The target is the bacterial cold shock-like protein CspD.

Target sequence: MLRGKVKWFNNTKGYGFISSETHSEDLFVHYSSIQIDGYKTLKAGQHVLFEIEQGNKGLHAKNIVLEQAQLTPDSFNNQ

Starting binder sequence: SISAKELARELEEGGAEAADEAIEALGLEGYSKKDLEDFFEAMLAAVIALGEEDIIMVYLKEMARQPKYRRMIRRNRKRIAKIIWKYAKKLLQ

The two are predicted to dock like this:
Amino acid sequence: MLRGKVKWFNNTKGYGFISSETHSEDLFVHYSSIQIDGYKTLKAGQHVLFEIEQGNKGLHAKNIVLEQAQLTPDSFNNQ
Amino acid sequence: SISAKELARELEEGGAEAADEAIEALGLEGYSKKDLEDFFEAMLAAVIALGEEDIIMVYLKEMARQPKYRRMIRRNRKRIAKIIWKYAKKLLQ
Repeated sequence: MLRGKVKWFNNTKGYGFISSETHSEDLFVHYSSIQIDGYKTLKAGQHVLFEIEQGNKGLHAKNIVLEQAQLTPDSFNNQ
Repeated sequence: SISAKELARELEEGGAEAADEAIEALGLEGYSKKDLEDFFEAMLAAVIALGEEDIIMVYLKEMARQPKYRRMIRRNRKRIAKIIWKYAKKLLQ
């Protein structure tokens, strides 16, 4: 999976773009490619993990997850 | 390959053109022009994302969950789908 940050996402229109750490092109994202349980949306500045697909009119991001979805509990959980 | 700004601009322009055509063809002057432009832009974006004509009817059902689009879609589904596909094909060329 690749790392990036949501550049912008319009919830009404259901699409936006991700800036990648490894590619200079912004990547098109449609809400159907978001792998978040519950509400499928993104906000500008969110850190995401994704796969690249060569799609219509350029690169598409797919299988998008929030980077923090894999975080472990705080190390102070024995307090 | 086209830039993110160019794709967003094409989607916005296609959405506006599809909305103008739908207003004239279907008599939708009572709807907010911005709402219709947003609607068609969202539908075009879905076709770009999935690349298939048959997703239009699936996505119209999803959009009909919004009260502001429900009556329009229910009354004009096939004609709206034809307009969406017309403008989506222009984008996909």

All structures and effects on binding described here are inferred by computation, and none has been observed in an experiment.

## Variant 1: the N-terminal loop

I2V leaves predicted affinity essentially unchanged from the starting design. Binder I2 rests against target K57, whereas valine, one carbon shorter, keeps no consistent contact, and the hydrogen bond from binder S1 to target E25 also disappears. These contacts at the tip of the chain seem dispensable. The starting design remains the current lead.

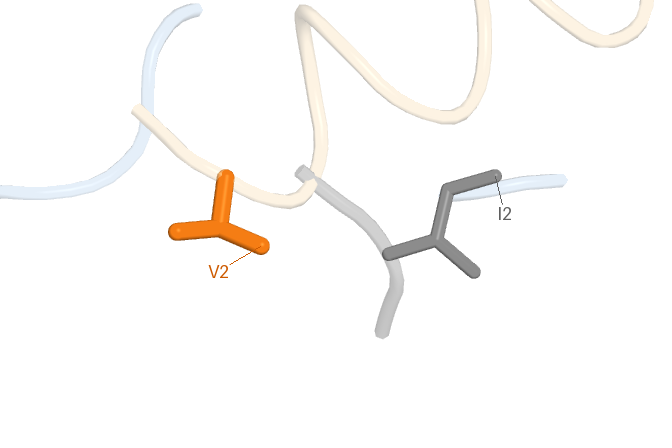
I2V with the old binder laid onto the new pose; close-ups show the old side chain in gray, the new one in orange and target residues in blue, though none is near enough to be drawn here. Each close-up shows one of several predicted models, with close polar atoms joined by dashes; the description keeps to bonds found in a majority of the models.

## Variant 2: the loop and helix 1

With I2V+A8R+G14A, predicted affinity increases. Binder A8 touches only target W8, while arginine extends across both W8 and F17. Its long chain and flat, charged tip suit exposed aromatic rings, which makes it a plausible source of the gain. Position 14 stays clear of the target, but alanine may stabilize the helix better than glycine, so the credit cannot be assigned. V2 again gives up the loop's contacts. This variant becomes the current lead, with all three replacements carried forward.

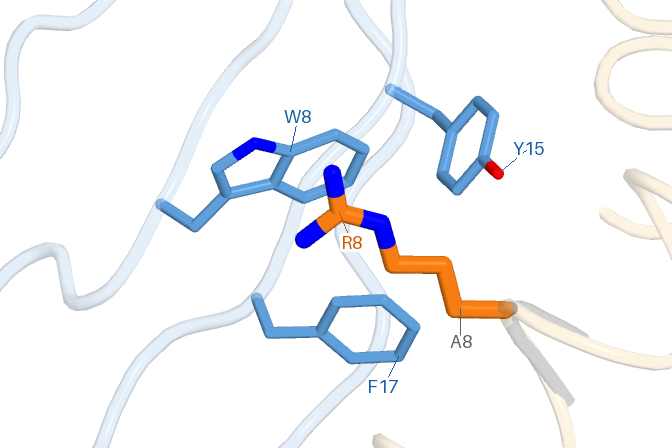
A8R shown with target W8, Y15 and F17.

## Variant 3: three helices

D20Q+A46F+V58G is less likely to bind than the current lead, by the model. In helix 2, binder A46 only grazes target H30, and phenylalanine packs against it. Binder Y59 gains a hydrogen bond to target Y31 but leaves H30, and binder A49 leaves target F28. Positions 20 and 58 lie off the interface. Either crowding by the new ring or a glycine loosening helix 3 could be responsible.

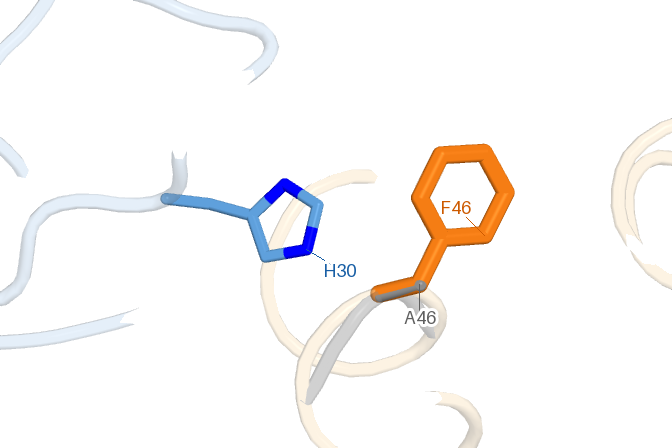
A46F beside target H30.

## Variant 4: histidine at position 46

A46H alone decreases predicted affinity. Where the binder's alanine hardly reaches the target, histidine hydrogen-bonds to H30 and packs against H30 and Y31. The added contacts do not explain the decline. One possibility is that fitting a polar ring here costs more, in strain and lost hydration, than its interactions repay.

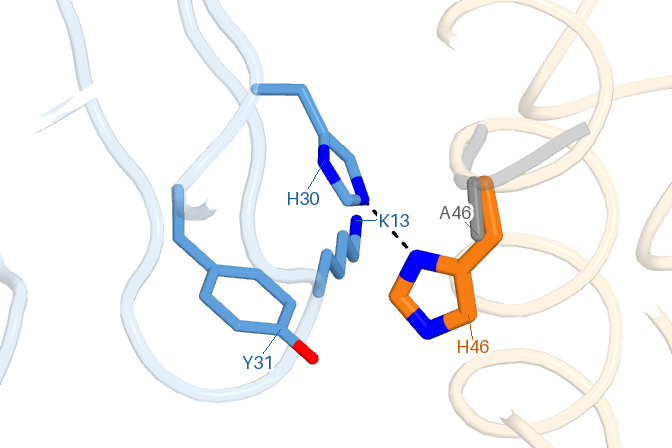
A46H among target K13, H30 and Y31.

## Variant 5: position 7

Predicted affinity decreases sharply with L7F. The phenylalanine in helix 1 meets the same target residues as leucine: F17, F28 and K57. Across in helix 2, however, binder I48 loses its packing on target F28 and its backbone hydrogen bond to N56. The larger, more rigid ring appears to unsettle a neighbor that shares the same hydrophobic patch.

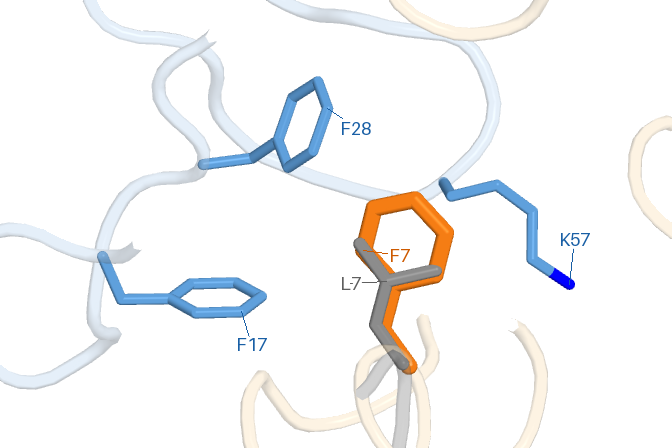
L7F with target F17, F28 and K57.

## Variant 6: the N-terminus and helix 2

S1I+E41D+A42E makes the binder far less likely to bind, by the model, and no reliable pose emerges. In the current lead, binder E41 packs against target K13 and Y15, forming a salt bridge with the first and a hydrogen bond with the second. Aspartate keeps the charge but may lack the reach. Glutamate at 42 adds bulk where alanine sits against K13, while S1 only brushes target E25. The helix 2 pair is the likelier cause, though neither is isolated.

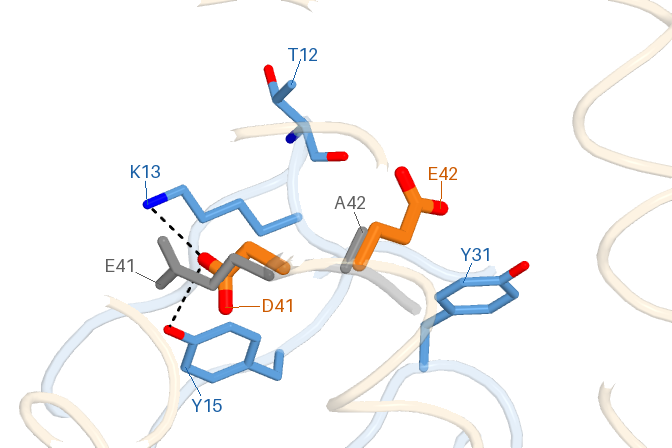
E41D and A42E with target T12, K13, Y15 and Y31.

## Variant 7: position 59

Y59K has no appreciable effect on predicted affinity. The tyrosine in binder helix 3 lies against target H30 and Y31, and lysine exchanges that packing for a hydrogen bond to Y31. An aromatic ring thus seems optional here. The current lead keeps Y59.

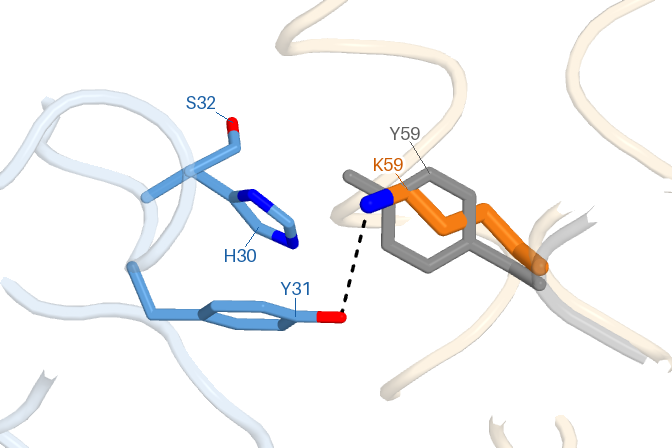
Y59K near target H30, Y31 and S32.

## Variant 8: position 50

L50H is more likely to bind, by the model. The leucine in binder helix 2 scarcely meets target S32 and has nothing to offer its hydroxyl, whereas histidine forms a hydrogen bond with it. Matching a polar partner to this polar spot apparently outweighs the loss of packing between binder A49 and target F28. H50 is carried forward in what is now the current lead.

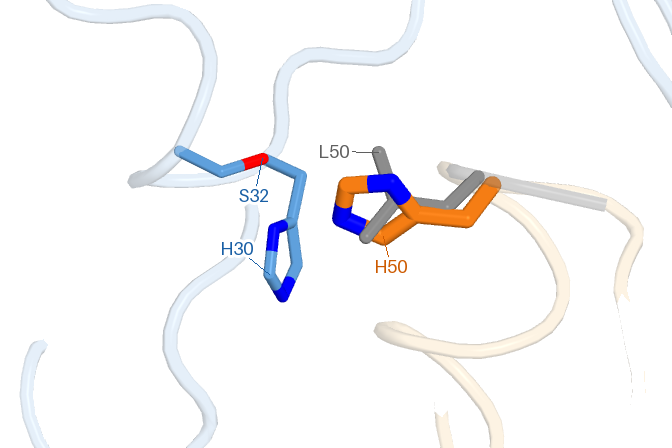
L50H with target H30 and S32.

## Variant 9: positions 46, 66 and 82

Relative to the new current lead, A46H+Q66N+K82R decreases predicted affinity. Binder H46 packs on target H30, which alanine only skims, and binder Y59 loses its contact with that residue. The conservative replacements at 66, in a loop, and 82, in helix 4, make no lasting contact with the target. H46 is the natural suspect, given its earlier result alone.

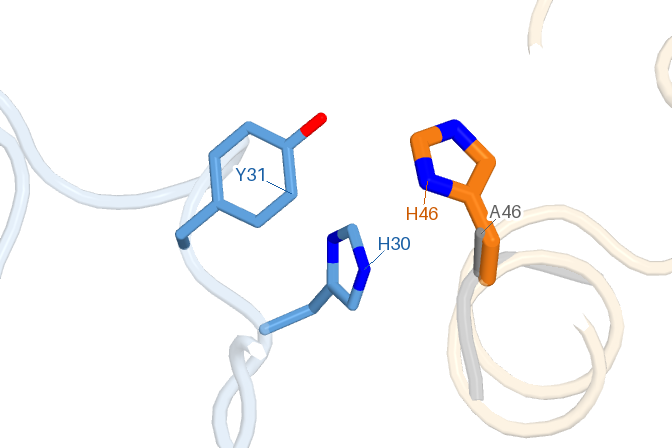
A46H next to target H30 and Y31.

## Variant 10: three histidines

By the model, A46H+M63H+N76H is less likely to bind. Binder H46 hydrogen-bonds to target H30 and packs against H30 and Y31, while binder Y59 loses its hold on both. The histidine seems to take over existing contacts more than it adds new ones. Positions 63 and 76, in helices 3 and 4, stay off the target, although effects on the binder's fold cannot be excluded.

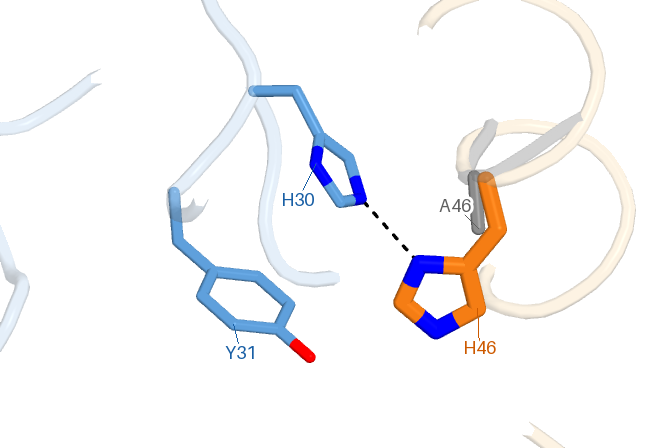
A46H with target H30 and Y31.

## Variant 11: helices 1 and 4

Predicted affinity holds steady with A16E+K82R+A88G. None of these binder positions makes a sustained contact with the target before or after, which may be why an added charge and a helical glycine are tolerated. The current lead is retained.

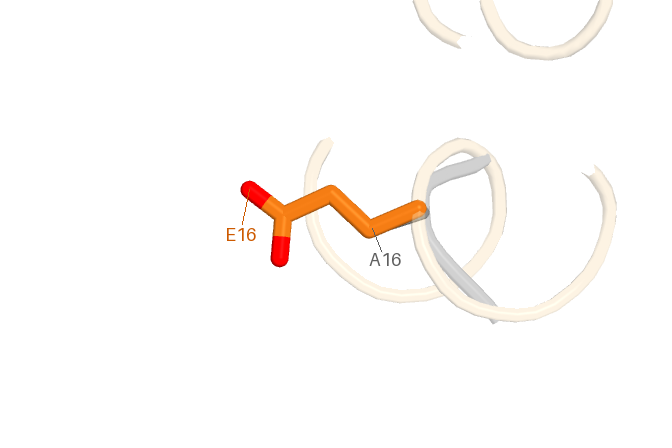
A16E, with no target residue near enough to be drawn.

## Variant 12: positions 10, 45 and 48

E10Y+A45S+I48F decreases predicted affinity. Tyrosine at 10 abolishes the binder's salt bridge to target K57. Serine at 45 keeps alanine's packing on target Y15 and adds a hydrogen bond to the K13 backbone. Phenylalanine at 48 stays on target F28 and reaches K57 and H60, but lacks the backbone bond that I48 makes to N56.

Nearby contacts rearrange as well. Binder L7 and L91 let go of target K57, V2 and Q93 bond to it through their backbones, and A49 returns to target F28. The new contacts evidently fail to compensate, though no single replacement can be blamed.

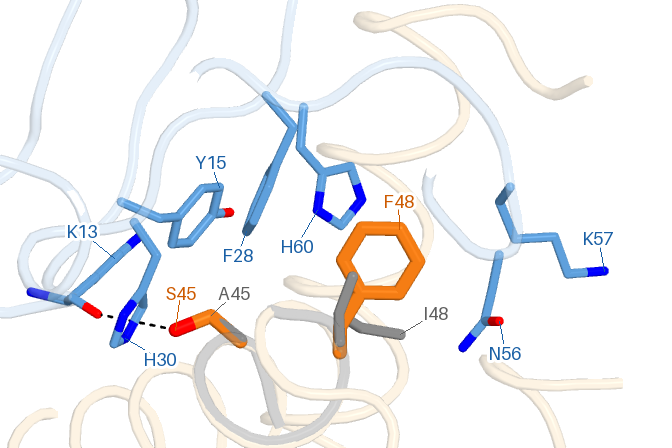
I48F and A45S with target K13, Y15, F28, N56, K57 and H60.

## Variant 13: positions 7, 8 and 50

A large decrease in predicted affinity follows L7F+R8A+H50N. Binder A8 keeps target W8 but cannot reach F17, and N50 only grazes the S32 to which histidine bonds. F7 retains leucine's partners, yet binder I48 again loses target F28 and N56. Binder A49 picks up F28 and a backbone bond to target K62. L7F causes a large decline by itself, so the cost of the other two replacements remains unclear.

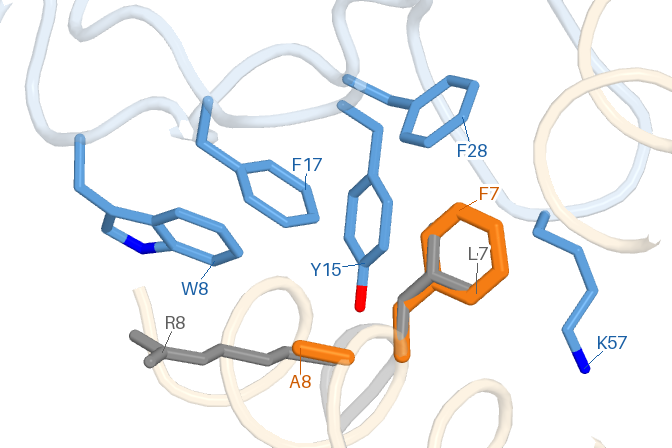
L7F and R8A with target W8, Y15, F17, F28 and K57.

## Variant 14: positions 8, 12 and 45

R8Q+E12K+A45Y is much less likely to bind, by the model, which cannot place it on the target with confidence. Glutamine removes the cation that lies over target W8 and F17, and lysine at 12 puts a positive charge near target K13, which E12 only brushes. Tyrosine demands far more room than binder A45 occupies against target Y15. A clash there is plausible, but any of the three could contribute.

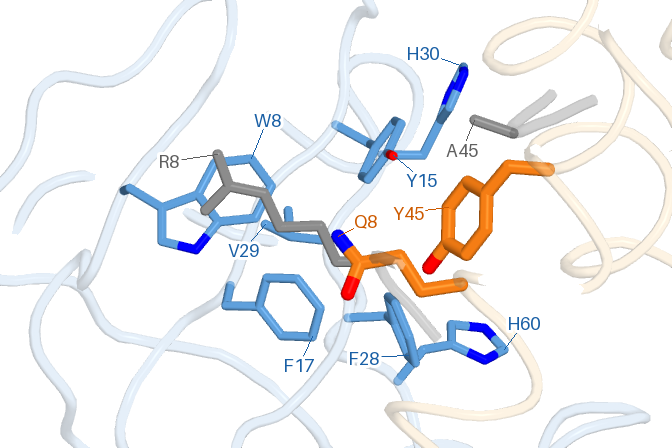
A45Y and R8Q with target W8, Y15, F17, F28 and H30.

## Variant 15: position 46 alongside H50

A46H, made alone in the current lead, decreases predicted affinity. In place of alanine's glancing contact, the binder's histidine packs on target H30 and hydrogen-bonds to it. The contacts again give no clear reason for the loss. Because it occurs with either leucine or histidine at 50, the preference for alanine seems to belong to position 46 itself.

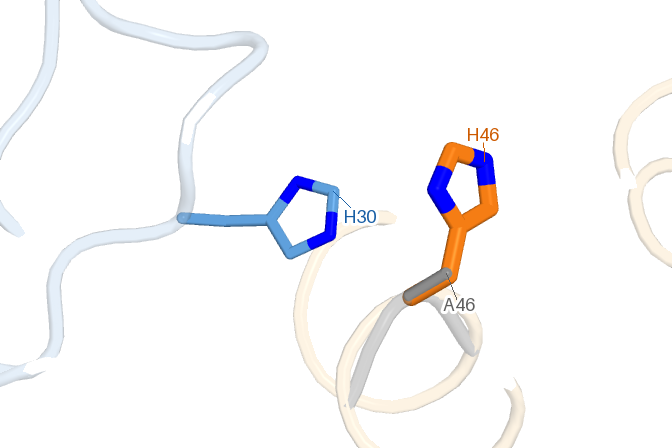
A46H against target H30.

## Variant 16: positions 48 to 50

With I48Y+A49I+H50R, the design is less likely to bind, by the model. Binder Y48 packs on target F28, K57 and H60 and hydrogen-bonds to H60 and the K57 backbone. I49 adds target F28 and H60 to alanine's contact with H30, and binder S1 and S3 engage target E25, with S1 also reaching D26.

Against these gains, R50 loses the bond to target S32, position 48 loses its bond to N56, and binder L91 and L92 release target K57 and N56. The bulkier helix 2 may be trading well-placed contacts for less useful ones.

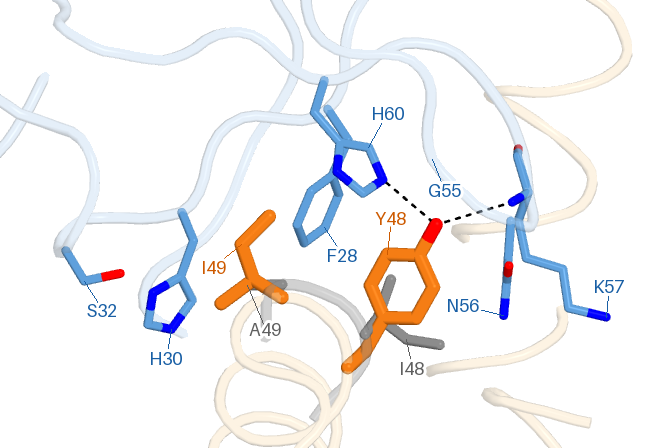
I48Y and A49I with target F28, H30, S32, N56, K57 and H60.

## Variant 17: positions 8, 11 and 41

Predicted affinity decreases steeply for R8K+L11M+E41Y. Binder K8 preserves the charge but touches only target W8, dropping F17. M11 keeps leucine's contact with target Y15 and adds F28. Y41 still rests on target K13 but gives up the salt bridge and all contact with Y15, and binder I48 loses its bond to target N56. Removal of the glutamate's polar network is a likely cause, though it is not tested alone.

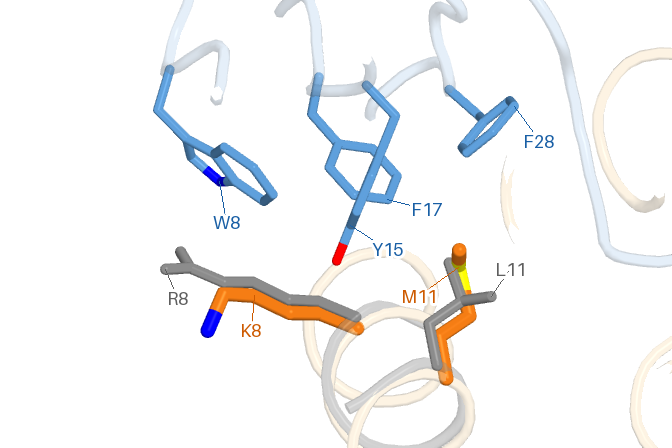
R8K and L11M with target W8, Y15, F17 and F28.

## Variant 18: glutamate at position 46

A46E leaves the binder far less likely to bind, by the model. Glutamate gains a hydrogen bond to target H30, but binder H50 loses its bond to target S32 and binder Y59 comes off H30. Like histidine and phenylalanine, it may simply be too large for this spot, and partly burying a charge could add to the penalty.

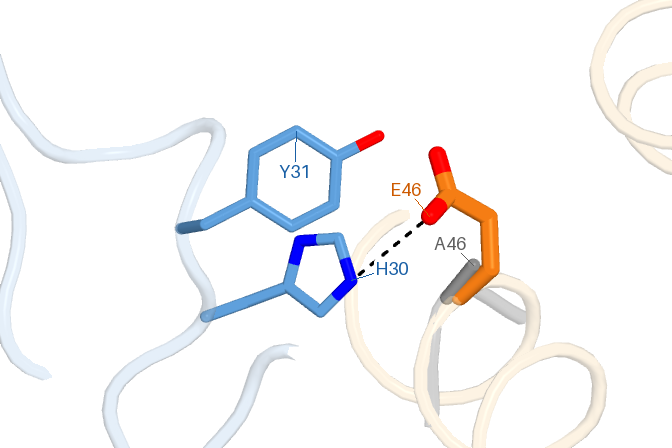
A46E beside target H30 and Y31.

## Variant 19: positions 11, 47 and 48

L11M+V47A+I48P greatly decreases predicted affinity and yields no dependable pose. In the current lead, binder L11 packs on target Y15, V47 lightly touches N56, and I48 packs on F28 while bonding through its backbone to N56. Proline lacks an amide hydrogen and tends to distort helices, so it may disrupt this part of helix 2. The other two replacements could also play a part.

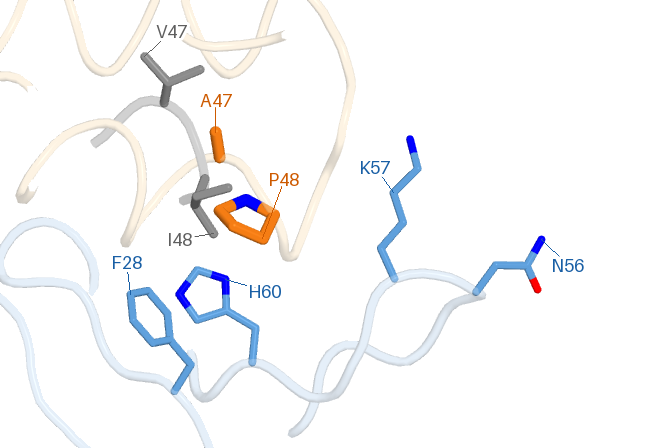
I48P and V47A with target F28, N56, K57 and H60.

## What the predictions favor

The best design overall is variant 8, which carries I2V+A8R+G14A+L50H. By the model, it is far more likely to bind than the starting design, and its interface is predicted with confidence.

Final binder sequence: SVSAKELRRELEEAGAEAADEAIEALGLEGYSKKDLEDFFEAMLAAVIAHGEEDIIMVYLKEMARQPKYRRMIRRNRKRIAKIIWKYAKKLLQ

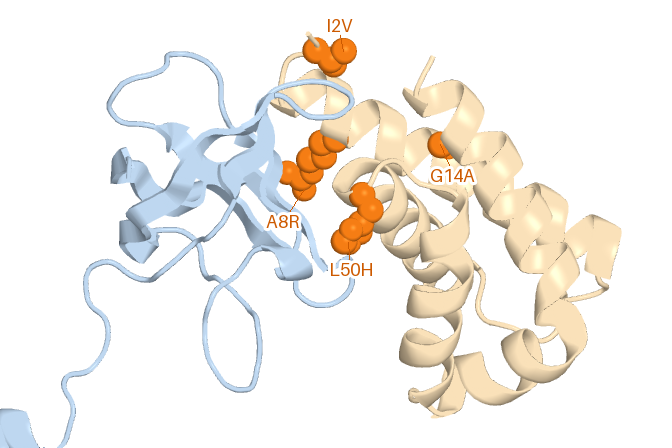
The whole final complex, with the target in pale blue, the binder in pale orange and side chains that differ from the start as orange spheres.

The predictions favor a binder that covers the target's exposed aromatic residues, W8, Y15, F17 and F28, with closely fitting side chains from helices 1 and 2. These are leucine at 7 and 11, isoleucine at 48, alanine at 4 and 45, and arginine at 8, spanning W8 and F17. Polar partners surround them: glutamate at 41 for target K13 and Y15, glutamate at 10 for K57, and histidine at 50 for S32. The evidence is most direct for L7, A46 and H50, while the other preferences rest on modelled contacts or combined replacements.

Binder Y59 and E62 meet target Y31, and L91 and L92 meet target K57 and N56. Position 59 also accepts lysine, and position 2 tolerates a shorter side chain.

The predictions disfavor phenylalanine at 7 and every larger residue tried in place of alanine at 46, especially glutamate. More tentatively, they warn against replacing E41, putting a ring at 45, or placing an aromatic residue or proline at 48. On this target, an added contact is not enough to raise predicted affinity, and the safer choice is a side chain that suits its partner without displacing its neighbors.